# Side-chain swaps in a minibinder against Streptomyces lipase 1

The target is lipase 1 from Streptomyces.

Target sequence: MRSRVDSSRLGVMGHSMGGGGTLEAAKSRPSLQAAIPLTGWNTDKTWPEVKTPTLIVGSDGDTVAPVASHSVPFYNSLPSSLDKAYLELRGATHFTPNSSNTTIAKYSISWLKRFIDNDTRYEQFLCPLPSTSLTIAAYRGNCPHTS

Starting minibinder sequence: MRFWVLFFFKGLTPEEAKELAREIVEEMAGFLSGVEVEFARFRDGDDDRPVAVLARFYSDDDEER

In silico complex, binder last:
């Protein structure tokens, strides 16, 4: 008999080791509908098993979890067919996700609405890929999103 | 507090959501071992909004709050 858990919709986001843990959760639970690691940290750098739509958020000034050692390899290792994106924040630190941030809010809300709610109106904020700006150092991803 | 994880659940009661969040954290156990976790309901769900559960993780040095 299917439980309420099997019919539920689930998203996870996490900061630092919680971001690394978000990737662990996506790997162990393929039914996870959205994952958002924020300035994530994990000794395991590669995630080819993840089937969950994933938005990786990194900070260009992160000295605790440098993007070159964590968020970038996390993103590059995600399956090429996955709905995935990488947002690198400009002028941001490891701790930027712990305070109000309109860029994080815009893209994390859009990701969650798109993949938990299947609300395709939010696709317009994700595809075509956002341009660099005063707050966005890089934005990469697979477009259009197919899930 | 050293780091956090935020869970979003549609179709679950707050109590079911906290239990599932705990289960998922336990699946992370080897990666997150050695830190104390506190669960809090960040937001109640309704027809349009998921239940949100926050897990805050502390080291032994952060135990006192």
């Amino acid at each position: 008999m299917r439980s309420r858990v099997d019919s539920s919709r689930l998203g996870v986001m996490g900061h630092s080791m919680g971001g690394g843990g978000t990737l662990e959760a996506a790997k162990s639970r393929p039914s996870l509908q959205a994952a958002i690691p924020l300035t994530g940290w994990n000794t395991d750098k590669t995630w080819p098993e993840v089937k969950t739509p994933t938005l990786i958020v990194g900070s260009d000034g992160d000295t605790v979890a440098p993007v070159a050692s964590h968020s970038v390899p996390f993103y590059n290792s995600l399956p090429s067919s996955l709905d995935k994106a990488y947002l690198e924040l400009r002028g941001a630190t490891h701790f930027t996700p712990n305070s109000s941030n309109t860029t994080i809010a815009k893209y994390s809300i859009s990701w969650l609405k798109r993949f938990i709610d299947n609300d395709t109106r939010y696709e317009q904020f994700l595809c075509p890929l956002p341009s660099t700006s005063l707050t966005i150092a890089a934005y990469r991803g697979n477009c259009p999103h197919t899930s | 507090m050293r780091f956090w994880v935020l869970f979003f659940f549609k179709g679950l009661t707050p109590e079911e959501a906290k239990e599932l969040a705990r289960e998922i954290v336990e699946e992370m156990a080897g990666f997150l071992s050695g830190v104390e976790v506190e669960f809090a309901r960040f937001r109640d769900g309704d027809d349009d909004r998921p239940v949100a559960v926050l897990a805050r993780f502390y080291s032994d040095d952060d135990e006192e709050r």

Every structure and binding change described here comes from a computed prediction, not a measurement.

## 1. M28L

What happens when Met28, in the binder's first helix, becomes leucine?

The swap is predicted to strengthen binding, and this candidate becomes the current lead. Methionine touches only the target's Gly21, whereas leucine also reaches Glu24 and Ala25 on the same target helix. Its compact, branched shape probably fits this surface better. The gain comes despite losses nearby, including the hydrogen bond from the binder's Glu27 to the target's Ser28.

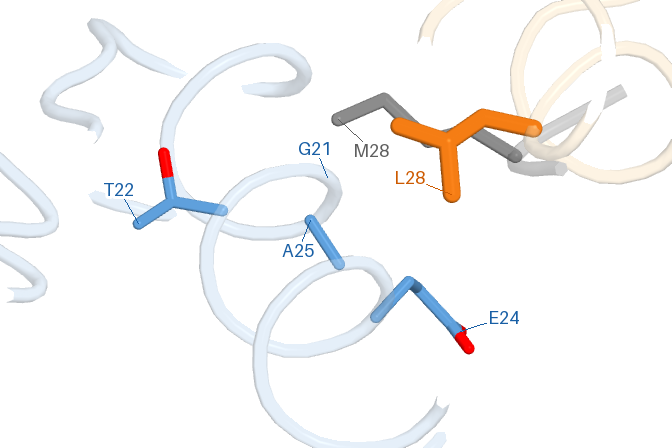
M28L beside target residues Gly21, Thr22, Glu24 and Ala25, with the old side chain in gray, the new one in orange and the target's residues in blue. Only one of the repeated predictions is pictured each time, with dashes for its possible hydrogen bonds; some don't hold up in repeat predictions, and the text doesn't count them.

## 2. L6A

How does the binder respond to alanine in place of Leu6, in its first strand?

Predicted binding weakens sharply, so leucine stays. Alanine keeps the backbone hydrogen bond with the target's Met13 but gives up leucine's packing against that residue, and the binder's Leu12 and Phe31 lose contacts too. Pairing the backbones seems insufficient without a hydrophobic side chain large enough to cover the neighboring surface.

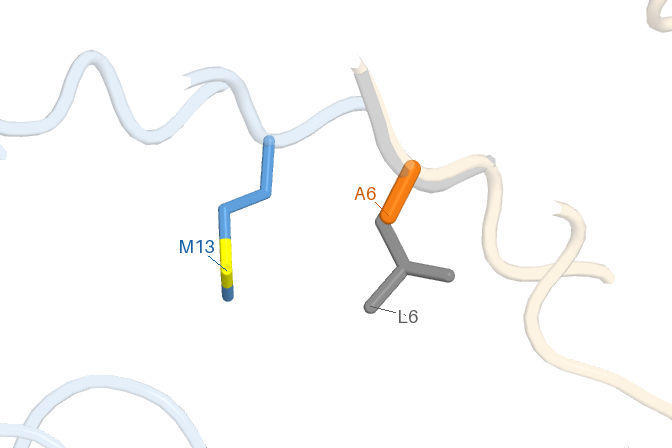
L6A beside the target's Met13.

## 3. K10Q

What follows from replacing Lys10, at the end of the binder's first strand, with glutamine?

This candidate is predicted to bind far more weakly and is dropped. Lysine lies against the target's Ile116 and forms a salt bridge with Asp117. Glutamine keeps the backbone hydrogen bond to the target's Arg9 and now rests against that residue, but loses both side-chain partners. Lysine likely suits the site because it offers a hydrocarbon stem to the isoleucine and a positive tip to the aspartate.

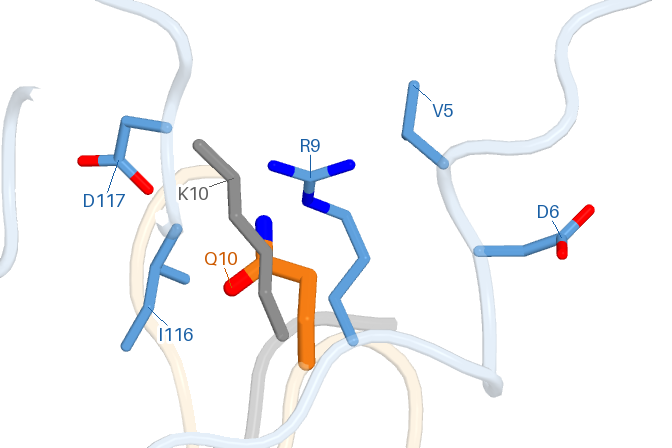
K10Q with target residues including Arg9, Ile116 and Asp117.

## 4. G11T

What is the effect of threonine at Gly11, in the loop after the binder's first strand?

The swap is predicted to weaken binding greatly, and glycine is kept. Glycine makes a backbone hydrogen bond to the target's Arg4. The threonine candidate cannot be placed on the target with confidence, so its contacts are unknown. One possibility is that this turn needs backbone angles, or a close approach, that glycine allows and a branched side chain does not.

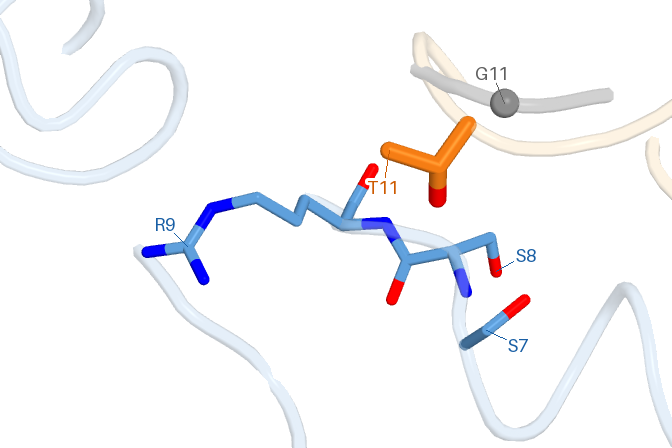
G11T, laid onto the earlier design's pose, near the target's Ser7, Ser8 and Arg9.

## 5. L20V

How does valine compare with Leu20 in the binder's first helix?

Predicted binding is about the same, and the current lead stands. Leucine rests against the target's Val5, while the shorter valine only grazes Val5 and Arg29. Loosening this contact has no clear cost, which suggests that it contributes little.

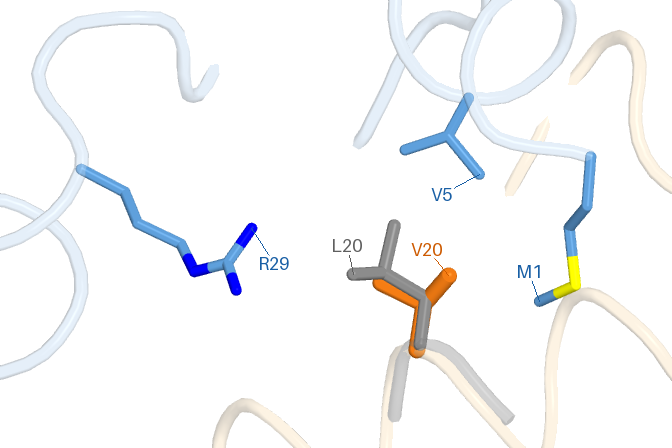
L20V near the target's Met1, Val5 and Arg29.

## 6. E16K

What happens when Glu16, early in the binder's first helix, becomes lysine?

Binding is predicted to weaken, so the swap is not kept. In the current lead, glutamate touches the target's Met1 and Arg4 and forms a salt bridge with the latter. Lysine holds no lasting contact with the target, and the binder's Leu12 also loses touch with Arg4. Reversing the charge probably turns an attraction into a repulsion.

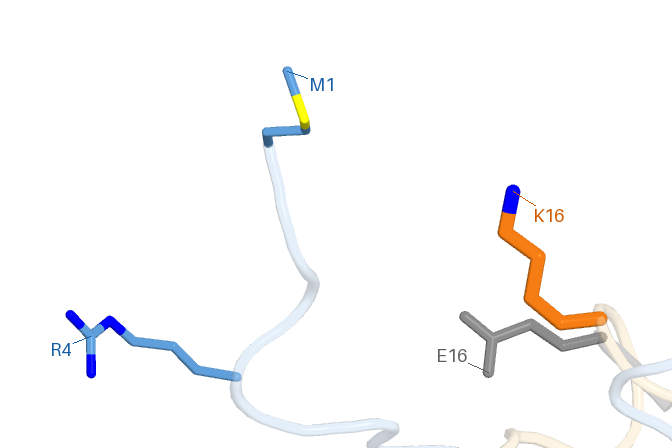
E16K near the target's Met1 and Arg4.

## 7. E16R

And how does arginine fare in place of the binder's Glu16?

Here the predicted weakening is large, and glutamate again stays. As with lysine, the salt bridge and the contacts with the target's Met1 and Arg4 vanish, along with the binder's Leu12 contact to Arg4. Both results fit a preference for negative charge beside this target arginine. The contacts do not explain why arginine costs more than lysine.

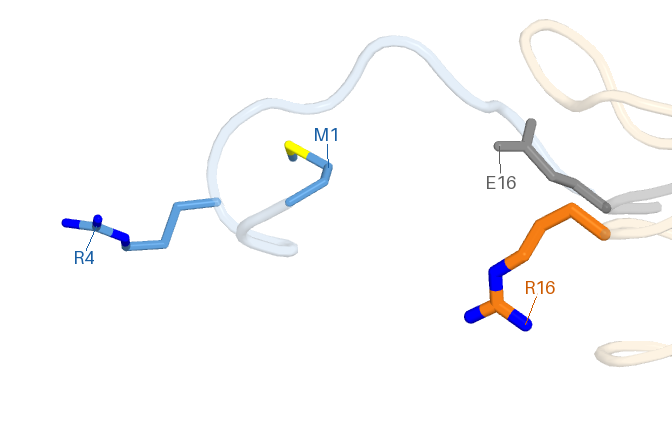
E16R near the target's Met1 and Arg4.

## 8. F8M

What does methionine do in place of Phe8, in the binder's first strand?

It is predicted to weaken binding substantially and is not carried forward. Methionine keeps the backbone hydrogen bond to the target's Gly11, still touches Gly11, Met13 and Leu112, and even adds Val12. The contacts alone therefore do not account for the loss. A broad, rigid aromatic ring may fill this hydrophobic site better than a thin, flexible chain that reaches the same neighbors.

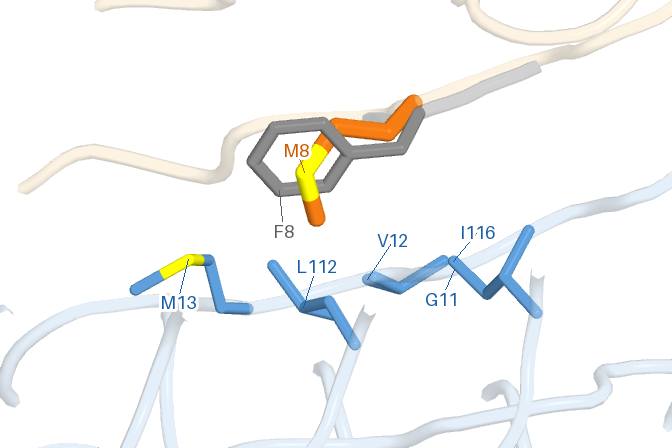
F8M among the target's Gly11, Val12, Met13, Leu112 and Ile116.

## 9. V5M

How does the design change when Val5, in the binder's first strand, becomes methionine?

Predicted binding strengthens, making this candidate, with both M28L and V5M, the current lead. Valine touches only the target's Gly18, while the longer methionine extends to Gly21 as well. Glycines have no side chain and leave room on a helix face, which methionine plausibly fills. The hydrogen bond between the binder's Glu27 and the target's Ser28 also returns.

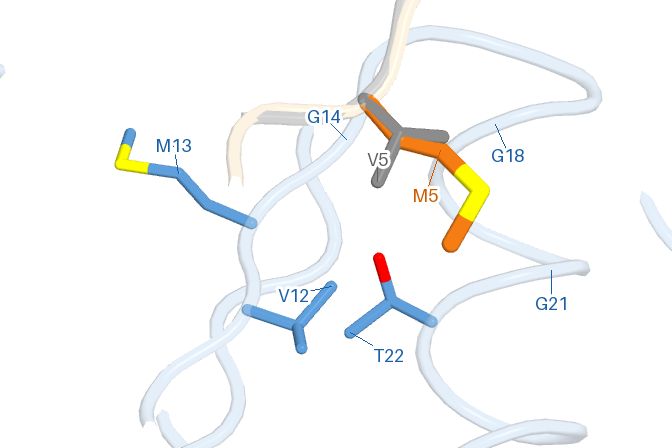
V5M with target residues including Gly18, Gly21 and Thr22.

## 10. V35F

What comes of putting phenylalanine at Val35, in the loop after the binder's first helix?

The prediction shows essentially unchanged binding, so valine remains. Valine has no consistent target partner, whereas the ring reaches the target's Met17, and the binder's Phe8 picks up the target's Ile116. Met17 is already contacted by the binder's Phe3 and Phe31, so further coverage may have little to add.

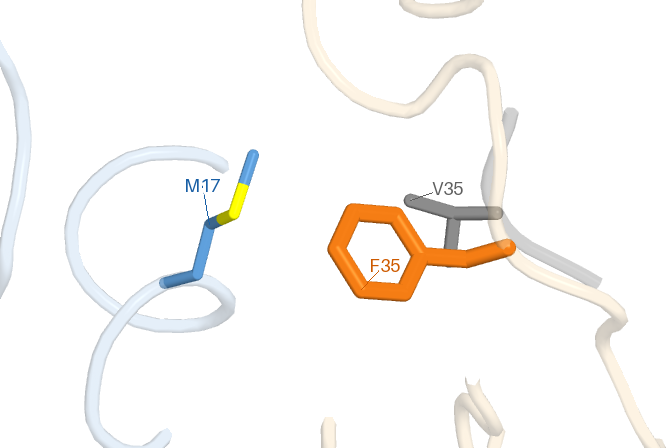
V35F beside the target's Met17.

## 11. L20E

What happens when the binder's Leu20 becomes a negatively charged glutamate?

Binding is predicted to hold about level, and the current lead is unchanged. Glutamate keeps the contact with the target's Val5 and forms salt bridges with Arg2 and Arg29. Meanwhile, the binder's Glu23 shifts its own salt bridge from Arg29 to Arg2. The new pairings may partly replace an existing one, and salt bridges exposed to water often yield little net gain.

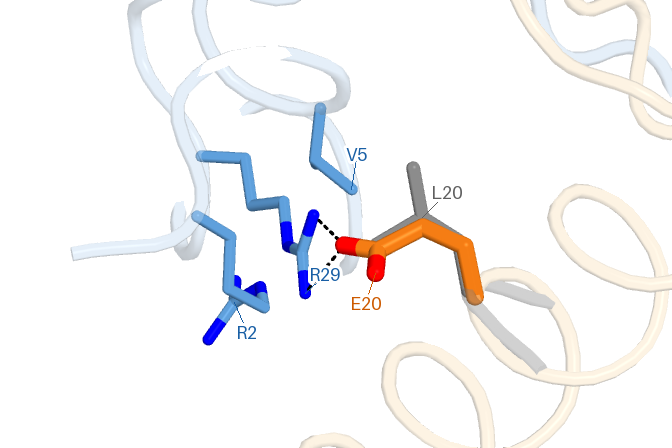
L20E with the target's Arg2, Val5 and Arg29.

## 12. F3V

How does valine perform in place of Phe3, near the start of the binder's first strand?

A steep drop in binding is predicted, and phenylalanine is retained. The ring lies against the target's Met17 and Gly18, while valine touches Ser16 and Met17 and no longer reaches Gly18. The binder's Leu32 regains contact with Met17, but the binder's Glu16 loses the target's Met1. The small side chain probably leaves bare a surface that the ring covers at the start of the target helix.

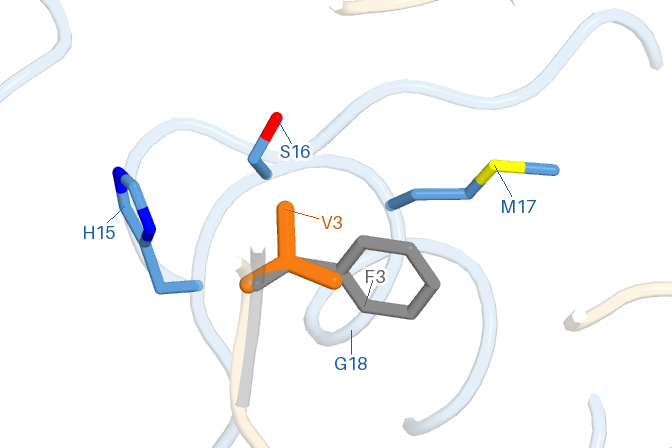
F3V beside the target's His15, Ser16, Met17 and Gly18.

## 13. L20S

What is the result of placing a small, polar serine at the binder's Leu20?

Predicted binding hardly moves, and leucine stays. Serine only brushes the target's Val5, and the binder's Glu23 loses its salt bridge with the target's Arg29. With valine, glutamate and serine all performing much like leucine, position 20 appears to be a tolerant spot at the edge of the interface.

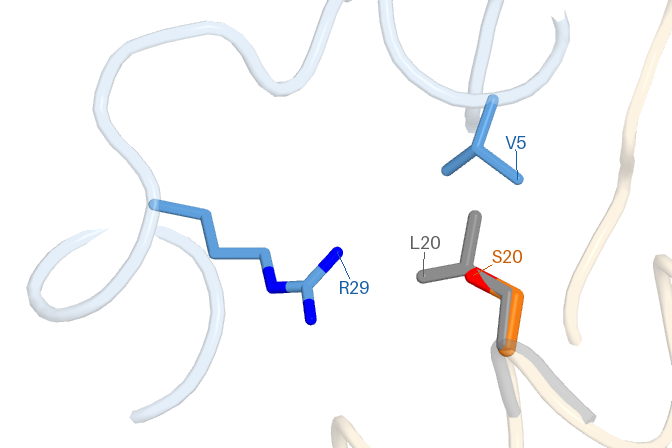
L20S near the target's Val5 and Arg29.

## 14. A40R

What happens when Ala40, in the binder's second strand, becomes arginine?

The swap is predicted to leave binding about as it is, and it is not adopted. Neither residue makes sustained contact with the target. The added length and charge presumably matter little because they find no partner across the interface.

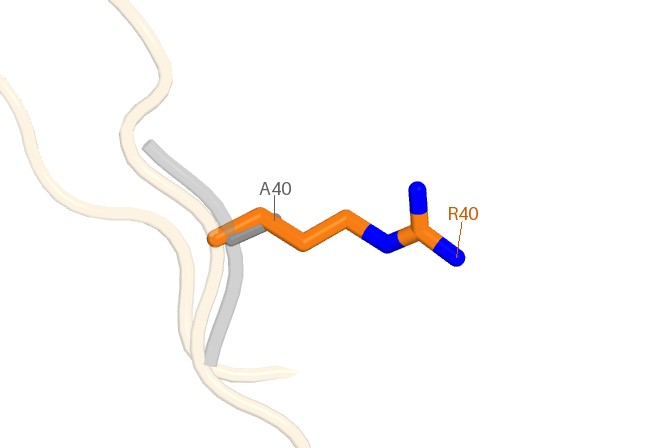
A40R, with no target residue close enough to be drawn.

## 15. L28F

How does phenylalanine compare with the binder's Leu28?

This swap is predicted to weaken binding severely, so leucine is kept. The ring touches the target's Gly21 and Glu24 but loses Ala25. The binder's Glu27 also loses its hydrogen bond to the target's Ser28, and the binder's Phe31 and Trp4 lose the target's Met17 and Leu38, respectively. Leucine outperforms both flexible methionine and bulky phenylalanine here, which suggests that shape matters more than hydrophobic size.

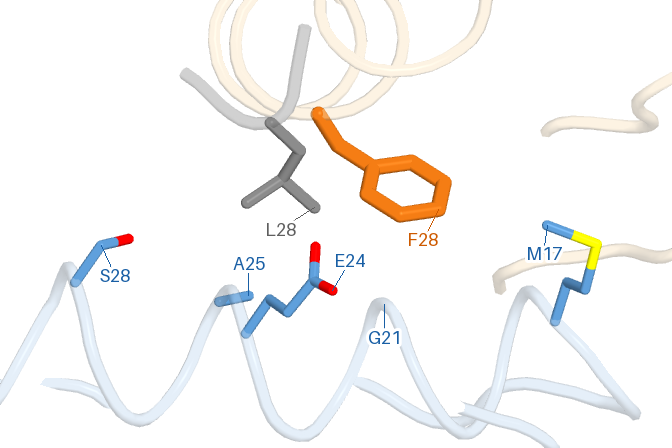
L28F with the target's Met17, Gly21, Glu24, Ala25 and Ser28.

## 16. A52I

What is the effect of isoleucine at Ala52, in the binder's third strand?

No appreciable change in binding is predicted, and alanine remains. Neither side chain keeps up any contact with the target. Elsewhere, the binder's Phe8 gains the target's Ile116 while the binder's Trp4 loses the target's Leu38, shifts that seem minor or mutually offsetting.

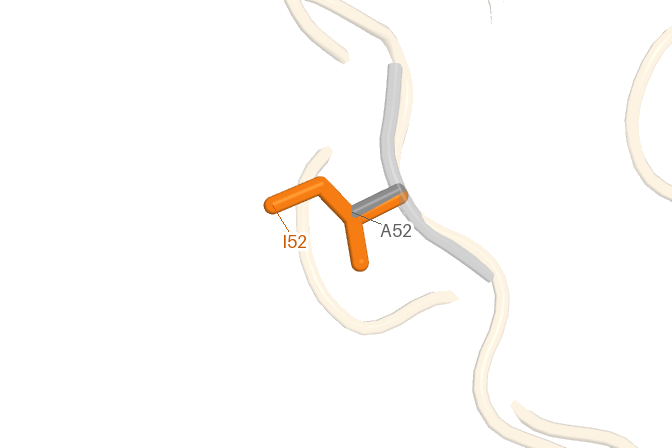
A52I, with no target residue near enough to appear.

## The final design and what the target favors

The best design carries M28L and V5M. It is predicted to bind far more strongly than the starting minibinder, with a confidently modelled interface.

Final sequence: MRFWMLFFFKGLTPEEAKELAREIVEELAGFLSGVEVEFARFRDGDDDRPVAVLARFYSDDDEER

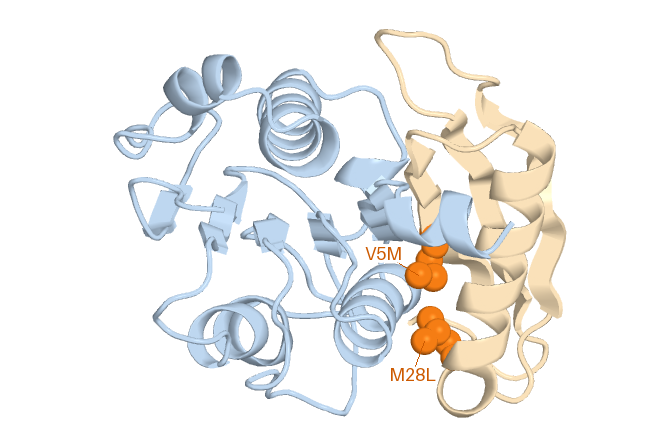
The whole final complex, with the target in pale blue, the binder in pale orange and the side chains that differ from the start as orange spheres.

The predictions favor a binder whose first strand pairs with the target's backbone, with binder positions 4, 6, 8 and 10 hydrogen bonding to His15, Met13, Gly11 and Arg9. That strand also needs well-fitted hydrophobic side chains: an aromatic ring at 3, methionine's reach at 5, leucine's bulk at 6 and another ring at 8. Against the glycine-rich target helix, leucine is the best of the residues tried at binder position 28. The binder's Trp4 and Phe31 also make broad contacts, though neither is tested by a swap.

At the other end of the strand, the predictions favor lysine at binder position 10 facing the target's Asp117, glycine in the turn at 11, and glutamate at 16 facing the target's Arg4. They count against shrinking positions 3 or 6, trading the ring at 8 for methionine, neutralizing 10, putting threonine at 11, making 16 positive, or fitting a bulky ring at 28. The swaps tried at binder positions 20, 35, 40 and 52 change little, even when they add contacts.